The target is a DNA-binding transcriptional regulator of the HxlR family, from Bacteroidota. The site combines a helical surface rich in basic side chains with two strands and the largely hydrophobic loop between them.

Target sequence: MKKSEKNIHTDTICAVDYAFQRIGGKHKGRIIYHLREGVRRYGELRRSMTGITPKMLTQVLRELEEDGLVTRHVYLEVPPRVEYNLTDTGRELLPFITLLSQWGRKQMGMDPQCEPVNAGMLLEESV

Our starting minibinder, 85 residues long: MNFREKVQEAFEPLKKAVRELEKKGVKNLPFTVEDIMSYEEALIAAGNEEELRNLYRVAERVKDKKAREALMRILKKLIEEEYEQ

The two are predicted to dock like this:
Amino acid sequence: MKKSEKNIHTDTICAVDYAFQRIGGKHKGRIIYHLREGVRRYGELRRSMTGITPKMLTQVLRELEEDGLVTRHVYLEVPPRVEYNLTDTGRELLPFITLLSQWGRKQMGMDPQCEPVNAGMLLEESV
Amino acid sequence: MNFREKVQEAFEPLKKAVRELEKKGVKNLPFTVEDIMSYEEALIAAGNEEELRNLYRVAERVKDKKAREALMRILKKLIEEEYEQ
């Protein structure tokens, strides 16, 4: 199944729509974020990304590769090693992914608002 | 069925077998589900017959005879179905 906005992608040249067509798919932003510190092996990505099946991880990595956001390198050792890294284009997305993560954490209640200290609202630091 | 799906389907019985042994607490398995997935991912990454043959040669270097034969059997079948008869 594709994204819930399938119809809008065929008729628009809006830059925002273009960006979401590339990073708005299932798990894409998560994978880009997990590659932020450099090269990762397939197994490292799979272990770090809870809730993703191996089939889905492989599919999304291929989509990111096709869009020019990720590179793949195969090393012929025993067992073989497949490594992934962000392209320069993919790395340009990290500031935006980071901002999305910060916004998401805030919506999930992970804001460090005066958690332990008071029930006041009162309040203290900005939210 | 595309090649990625053929590879995933071909490795599924081996992954299932190893997972069952791991659930039963068998120790010192010759390779893990993660090792199998490394071969699966590398095969999906292969873009032509020559890269598949390179992975066949990697499988030939597996030390455990049973694991080696199982991997070589899977790879041989995939190469034959994709590029030969």

Every structure and every change in binding here is computed, and none is measured at the bench. Mutations are always in the binder, and each mutant is built on and compared with the running best, initially the starting design.

Binder Met37, in helix 2, rests against target Tyr42 and Arg46. What is the impact of Met37Ser on binding strength?

Prediction: Binding strength is essentially unaffected. Serine keeps no lasting contact, suggesting that the methionine's packing contributes little. Met37 stays.

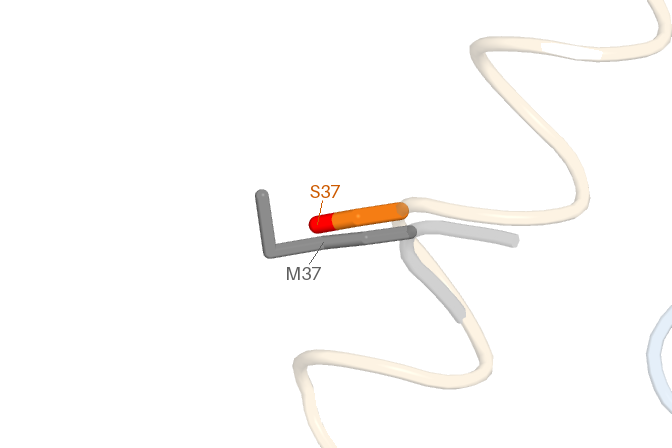
Met37Ser, with the old binder overlaid on the new pose: old side chain gray, new orange, and target residues blue when near enough to draw, as none is here. Only one of the repeated predictions is pictured each time, with dashes for its possible hydrogen bonds; a bond that most other predictions lack is treated as absent in the text.

Say we engineer Ala45Trp into helix 2, where alanine touches target Arg72 and makes a backbone hydrogen bond to it. Gain, loss, or no real change?

Prediction: No real change. Tryptophan keeps both interactions and reaches target Arg62, to no apparent benefit, so we keep alanine.

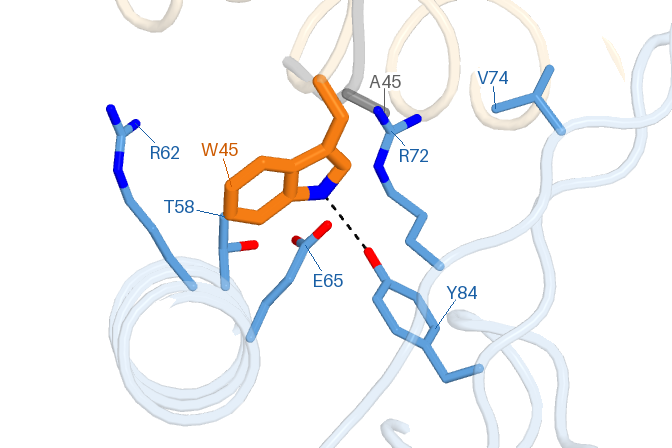
Ala45Trp amid target Arg62, Glu65, Arg72 and Tyr84.

Binder Tyr39 lies against Pro79 and Pro80 of the target's loop. With Tyr39Met, does the binder become less sticky?

Prediction: Yes, less sticky, so Tyr39 remains. The mutant's placement is too uncertain to read contacts from, but aromatic rings stack well on prolines, and flexible methionine may be a poor substitute.

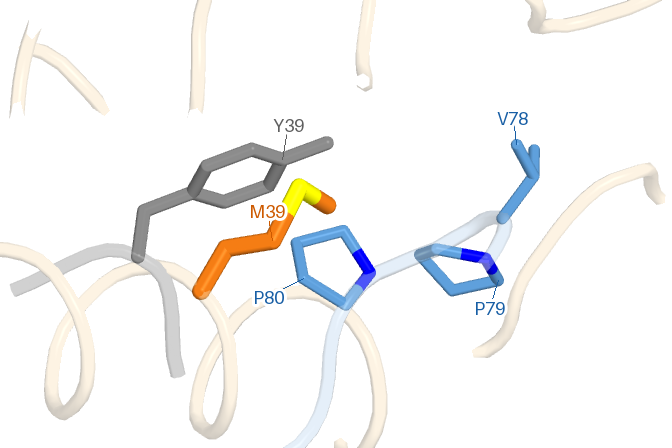
Tyr39Met with target Val78, Pro79 and Pro80.

Binder Ser38 only grazes target Pro79, Pro80 and Val82. Would you expect Ser38Thr to help engage the target?

Prediction: No, engagement seems unaffected. Threonine and binder Val58 both settle against target Pro80, apparently too small a gain to matter. We keep serine.

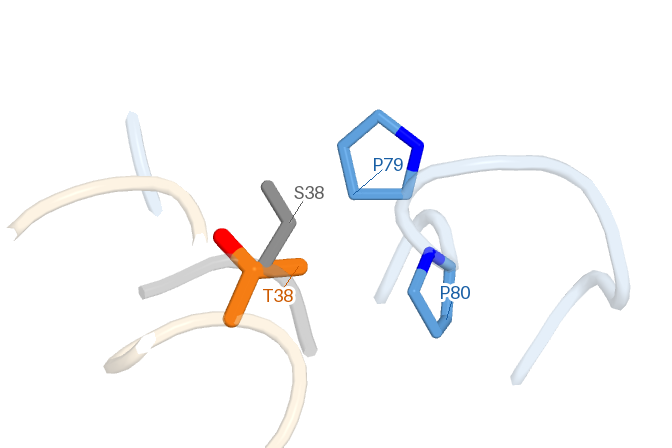
Ser38Thr beside target Pro79 and Pro80.

Binder Gly47, in the loop after helix 2, has no persistent contact with the target. What does Gly47Gln do to binding strength?

Prediction: Binding strength increases greatly, and this mutant becomes the running best. Glutamine lies against target Arg62 and Arg72 and hydrogen-bonds to target Glu65. A long, neutral, polar side chain probably suits this patch of mixed charges. Elsewhere, binder Arg4 escapes the like charge of target Arg62 and meets target Pro54 and Lys55, while binder Ser38 hydrogen-bonds to target Arg41, so a broader resettling may also help.

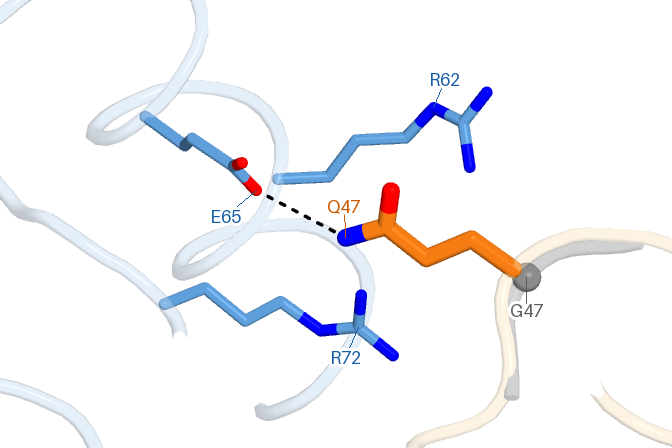
Gly47Gln with target Arg62, Glu65 and Arg72, the old binder overlaid on the new pose.

Binder Ile44 now touches target Tyr42 and Pro54, with a backbone hydrogen bond to target Thr58. Say we make Ile44Leu: gain, loss, or no real change?

Prediction: Gain, and we carry Leu44 forward. Its partners are unchanged, so the contacts do not explain the result; leucine's shape or greater preference for helices might.

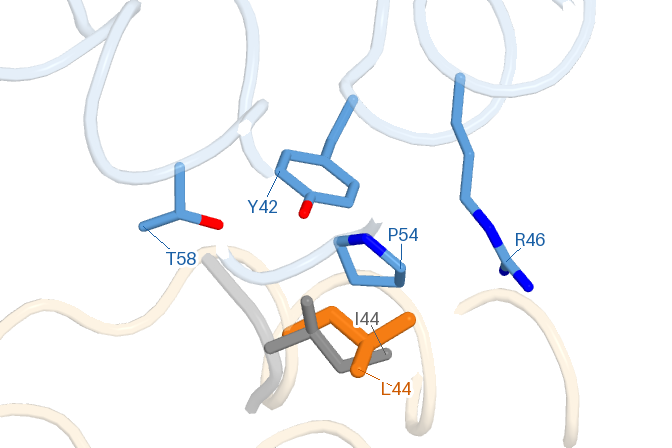
Ile44Leu among target Tyr42, Arg46, Pro54 and Thr58.

Binder Arg4, in helix 1, leans on target Pro54, Lys55 and Thr58. Does Arg4Ser make the binder less sticky?

Prediction: No, about equally sticky. Serine gives up target Thr58 but hydrogen-bonds to the backbone of target Lys55, and binder Glu41 picks up target Tyr42, perhaps an even trade. Arg4 stays.

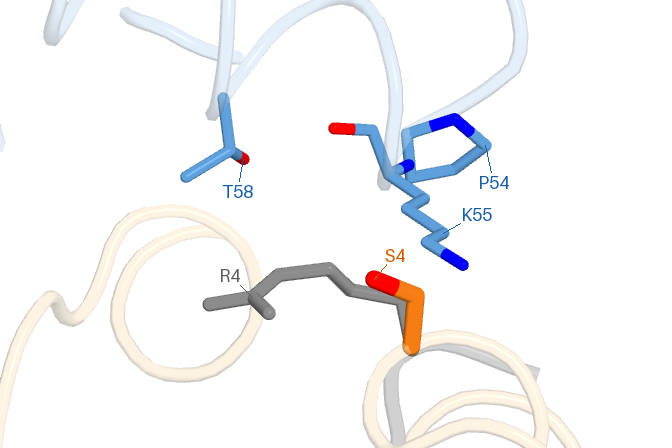
Arg4Ser with target Pro54, Lys55 and Thr58.

Binder Asn2, just before helix 1, touches target Lys55. Would you expect Asn2Asp to help?

Prediction: No, engagement seems unaffected. Despite its complementary charge, aspartate only brushes the lysine and forms no salt bridge. We keep Asn2.

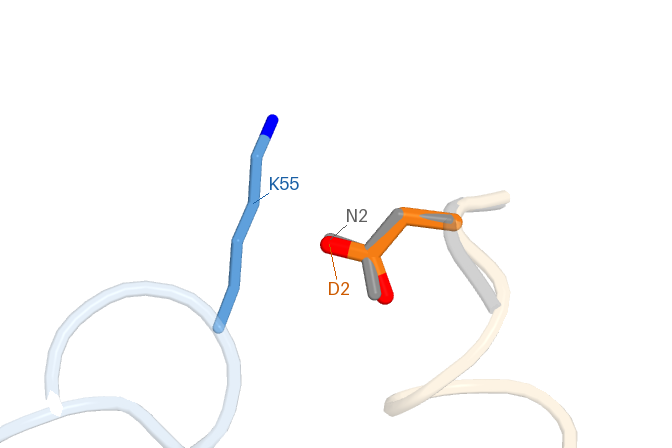
Asn2Asp near target Lys55.

Binder Ala42, in helix 2, sits against target Pro80. How does Ala42Trp affect binding strength?

Prediction: Binding strength decreases, and we drop the mutation. Tryptophan spreads over target Val74, Leu76, Pro80, Arg81 and Val82, but binder Asn2 loses target Lys55. The double ring may be too bulky for the binder to seat well.

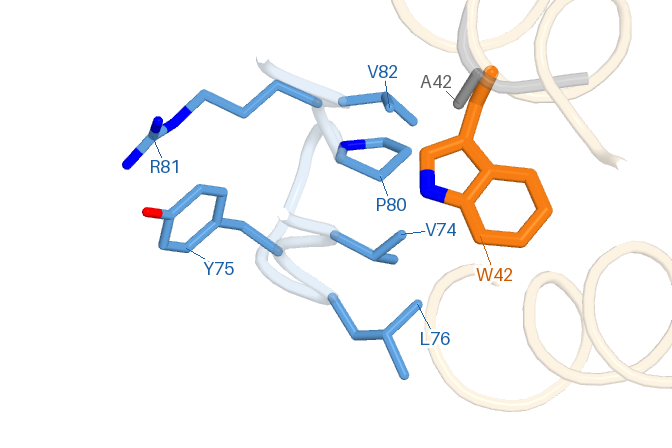
Ala42Trp with target Val74, Leu76, Pro80, Arg81 and Val82.

Say we instead engineer Ala42Phe, replacing the same alanine on target Pro80. Gain, loss, or no real change?

Prediction: No real change. Phenylalanine reaches the same residues as tryptophan. Its smaller ring presumably fits more easily, yet the extra contact buys nothing, and Ala42 stays.

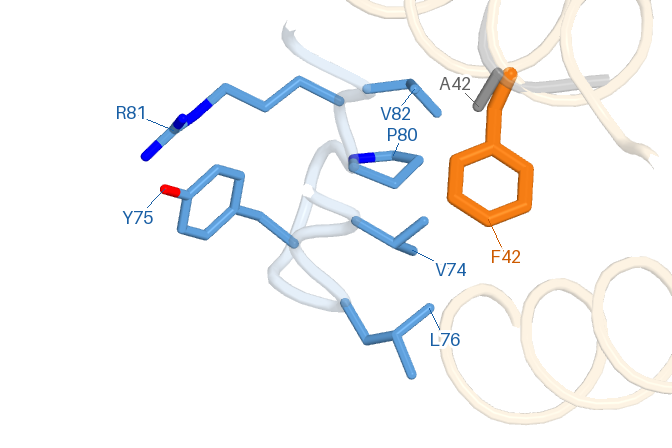
Ala42Phe with target Val74, Leu76, Pro80, Arg81 and Val82.

Binder Arg61, in helix 3, hydrogen-bonds to the backbone of target Leu76 and lies along target Val78. With Arg61Leu, is the binder less sticky?

Prediction: No, about equally sticky. Leucine merely skims target Val78, though a new hydrogen bond from binder Ser38 to the backbone of target Pro80 may compensate. We retain arginine.

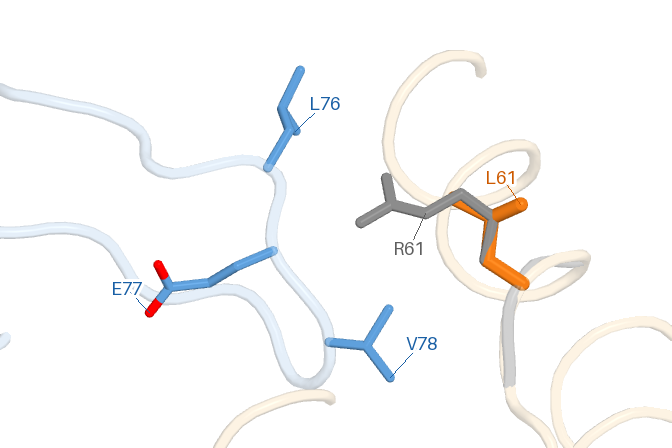
Arg61Leu beside target Leu76, Glu77 and Val78.

Binder Glu41, in helix 2, touches target Gly43 and forms a salt bridge with target Arg47. Would you expect Glu41Tyr to help?

Prediction: No, it should hinder engagement, so we set it aside. Tyrosine covers target Tyr42 and Gly43, but the salt bridge goes, as do contacts made by binder Asn2, Arg4 and Ser38. The large ring may disturb how the binder sits.

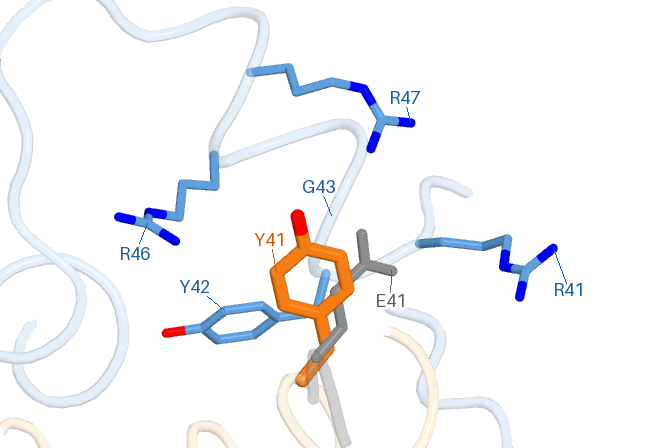
Glu41Tyr among target Tyr42, Gly43, Arg46 and Arg47.

Binder Ser38 hydrogen-bonds to target Arg41 and touches target Pro79, while binder Glu51, in helix 3, forms a salt bridge with target Arg72. What is the joint impact of Ser38Ala and Glu51Met?

Prediction: Binding strength decreases greatly, and neither is kept. Alanine meets target Pro80 and methionine target Val74, but both polar links to the arginines vanish. That is the likely cost, though we cannot divide it between the mutations.

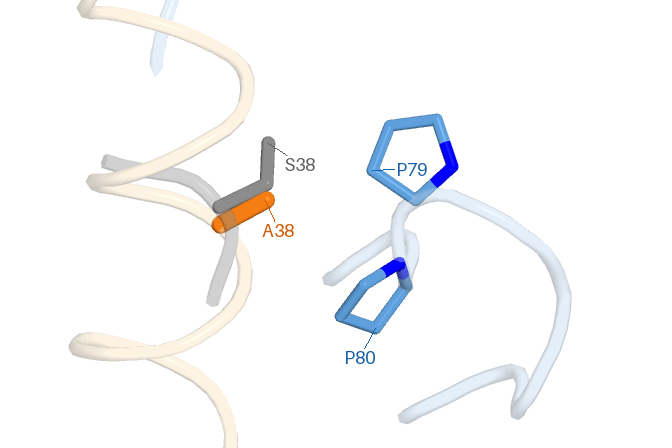
Ser38Ala with target Pro79 and Pro80, the old binder overlaid on the new pose.

Say we combine Glu41Asn, replacing the glutamate that meets target Gly43 and Arg47, with Leu75Ile, at a helix 4 position outside the interface. Gain, loss, or no real change?

Prediction: Gain, and both join the running best. Asparagine touches target Tyr42 and Gly43 and hydrogen-bonds to target Arg46, which binder Leu44 now also reaches, although binder Ser38 loses its bond to target Arg41. Binder Ile75 makes no lasting contact, so the compact amide is the likelier cause, but neither mutation is tested alone.

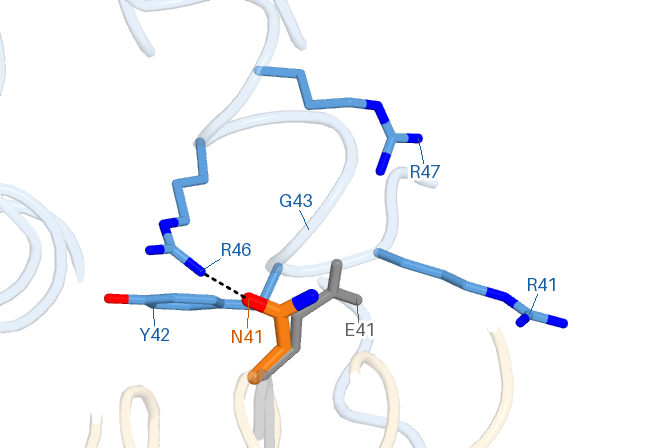
Glu41Asn among target Tyr42, Gly43, Arg46 and Arg47.

Binder Asn2 touches target Lys55, and binder Glu40, in helix 2, forms a salt bridge with target Arg46. With Asn2His and Glu40Leu together, is the binder less sticky?

Prediction: Yes, less sticky, so we discard the pair. Each new side chain hardly reaches the former partner. The lost salt bridge is a plausible reason, though histidine may contribute.

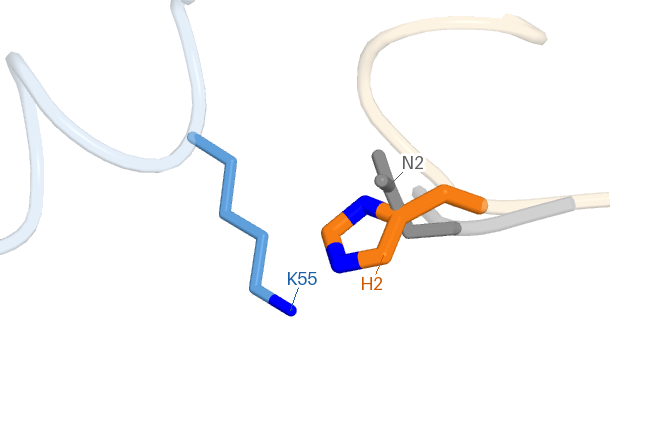
Asn2His near target Lys55.

Binder Ser38 now rests on target Pro79. Would you expect Ser38Tyr to help engage the target?

Prediction: No, engagement seems unaffected. Tyrosine keeps that contact and hydrogen-bonds to target Arg41, suggesting that this bond is worth little here. Serine stays.

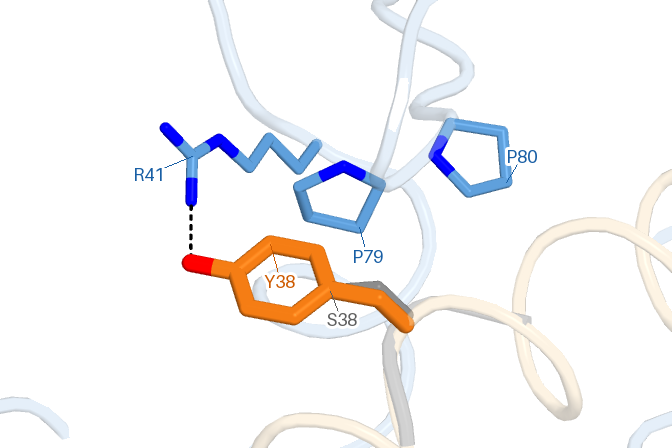
Ser38Tyr with target Arg41, Pro79 and Pro80.

Binder Ala45 now nestles against target Tyr42 and Val82, retaining its backbone hydrogen bond to target Arg72. What is the impact of Ala45Leu?

Prediction: Binding strength decreases greatly, so alanine remains. Leucine contacts target Tyr42, Thr58, Val82 and Tyr84, but the backbone bond disappears, binder Asn2 loses target Lys55, and binder Arg4 and Gln8 lose target Pro54. Size alone cannot explain this, since tryptophan is tolerated in the starting design. That ring points toward target Arg62, whereas leucine may wedge into a tighter spot in the present pose.

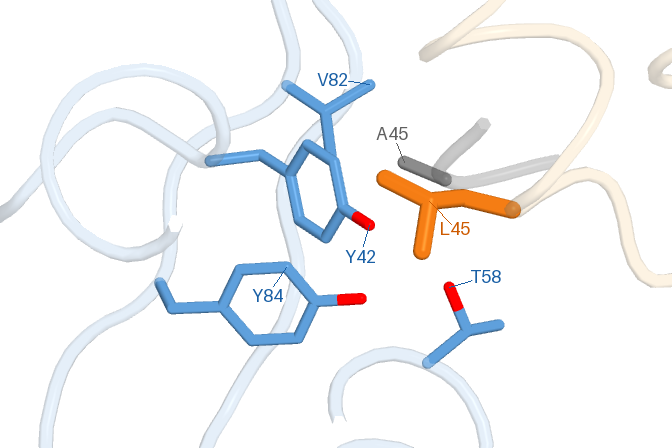
Ala45Leu among target Tyr42, Thr58, Val82 and Tyr84.

Say we engineer Arg61Val, where arginine still meets target Val78 and the backbone of target Leu76. Gain, loss, or no real change?

Prediction: No real change, and we keep Arg61. Valine scarcely reaches target Val78, and binder Val58 slips off target Pro80. As with leucine, the arginine's hydrogen bond appears dispensable.

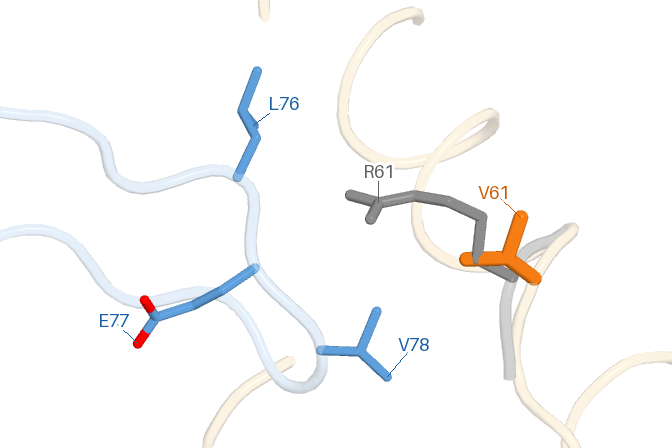
Arg61Val beside target Leu76, Glu77 and Val78.

The best design overall carries Glu41Asn, Ile44Leu, Gly47Gln and Leu75Ile, and is predicted to bind far better than the start.

Its sequence: MNFREKVQEAFEPLKKAVRELEKKGVKNLPFTVEDIMSYENALLAAQNEEELRNLYRVAERVKDKKAREALMRIIKKLIEEEYEQ

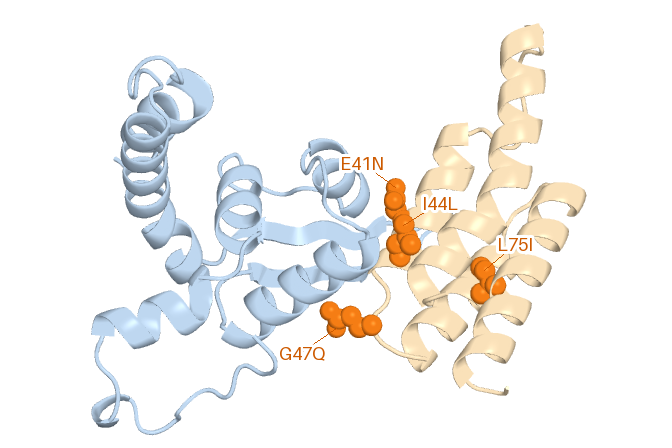
The final complex, target pale blue and binder pale orange, with side chains that differ from the start as orange spheres.

What, then, does this target want? The predictions favor an interface carried by binder helix 2, with an aromatic ring at 39 against the target's loop prolines, leucine at 44, and alanines at 42 and 45. From helix 3, binder Asn54, Leu55 and Val58 cover the same loop, though they go untested. Facing the target's arginines, the predictions favor polar or acidic binder residues: glutamine at 47 most clearly and, on the evidence of paired mutations, asparagine at 41 and glutamates at 40 and 51.

Binder positions 4, 37, 38 and 61 tolerate the single mutations tried. The predictions argue against methionine at 39, tyrosine at 41, tryptophan at 42, leucine at 45 and, more tentatively, exchanging salt bridges for hydrophobic side chains.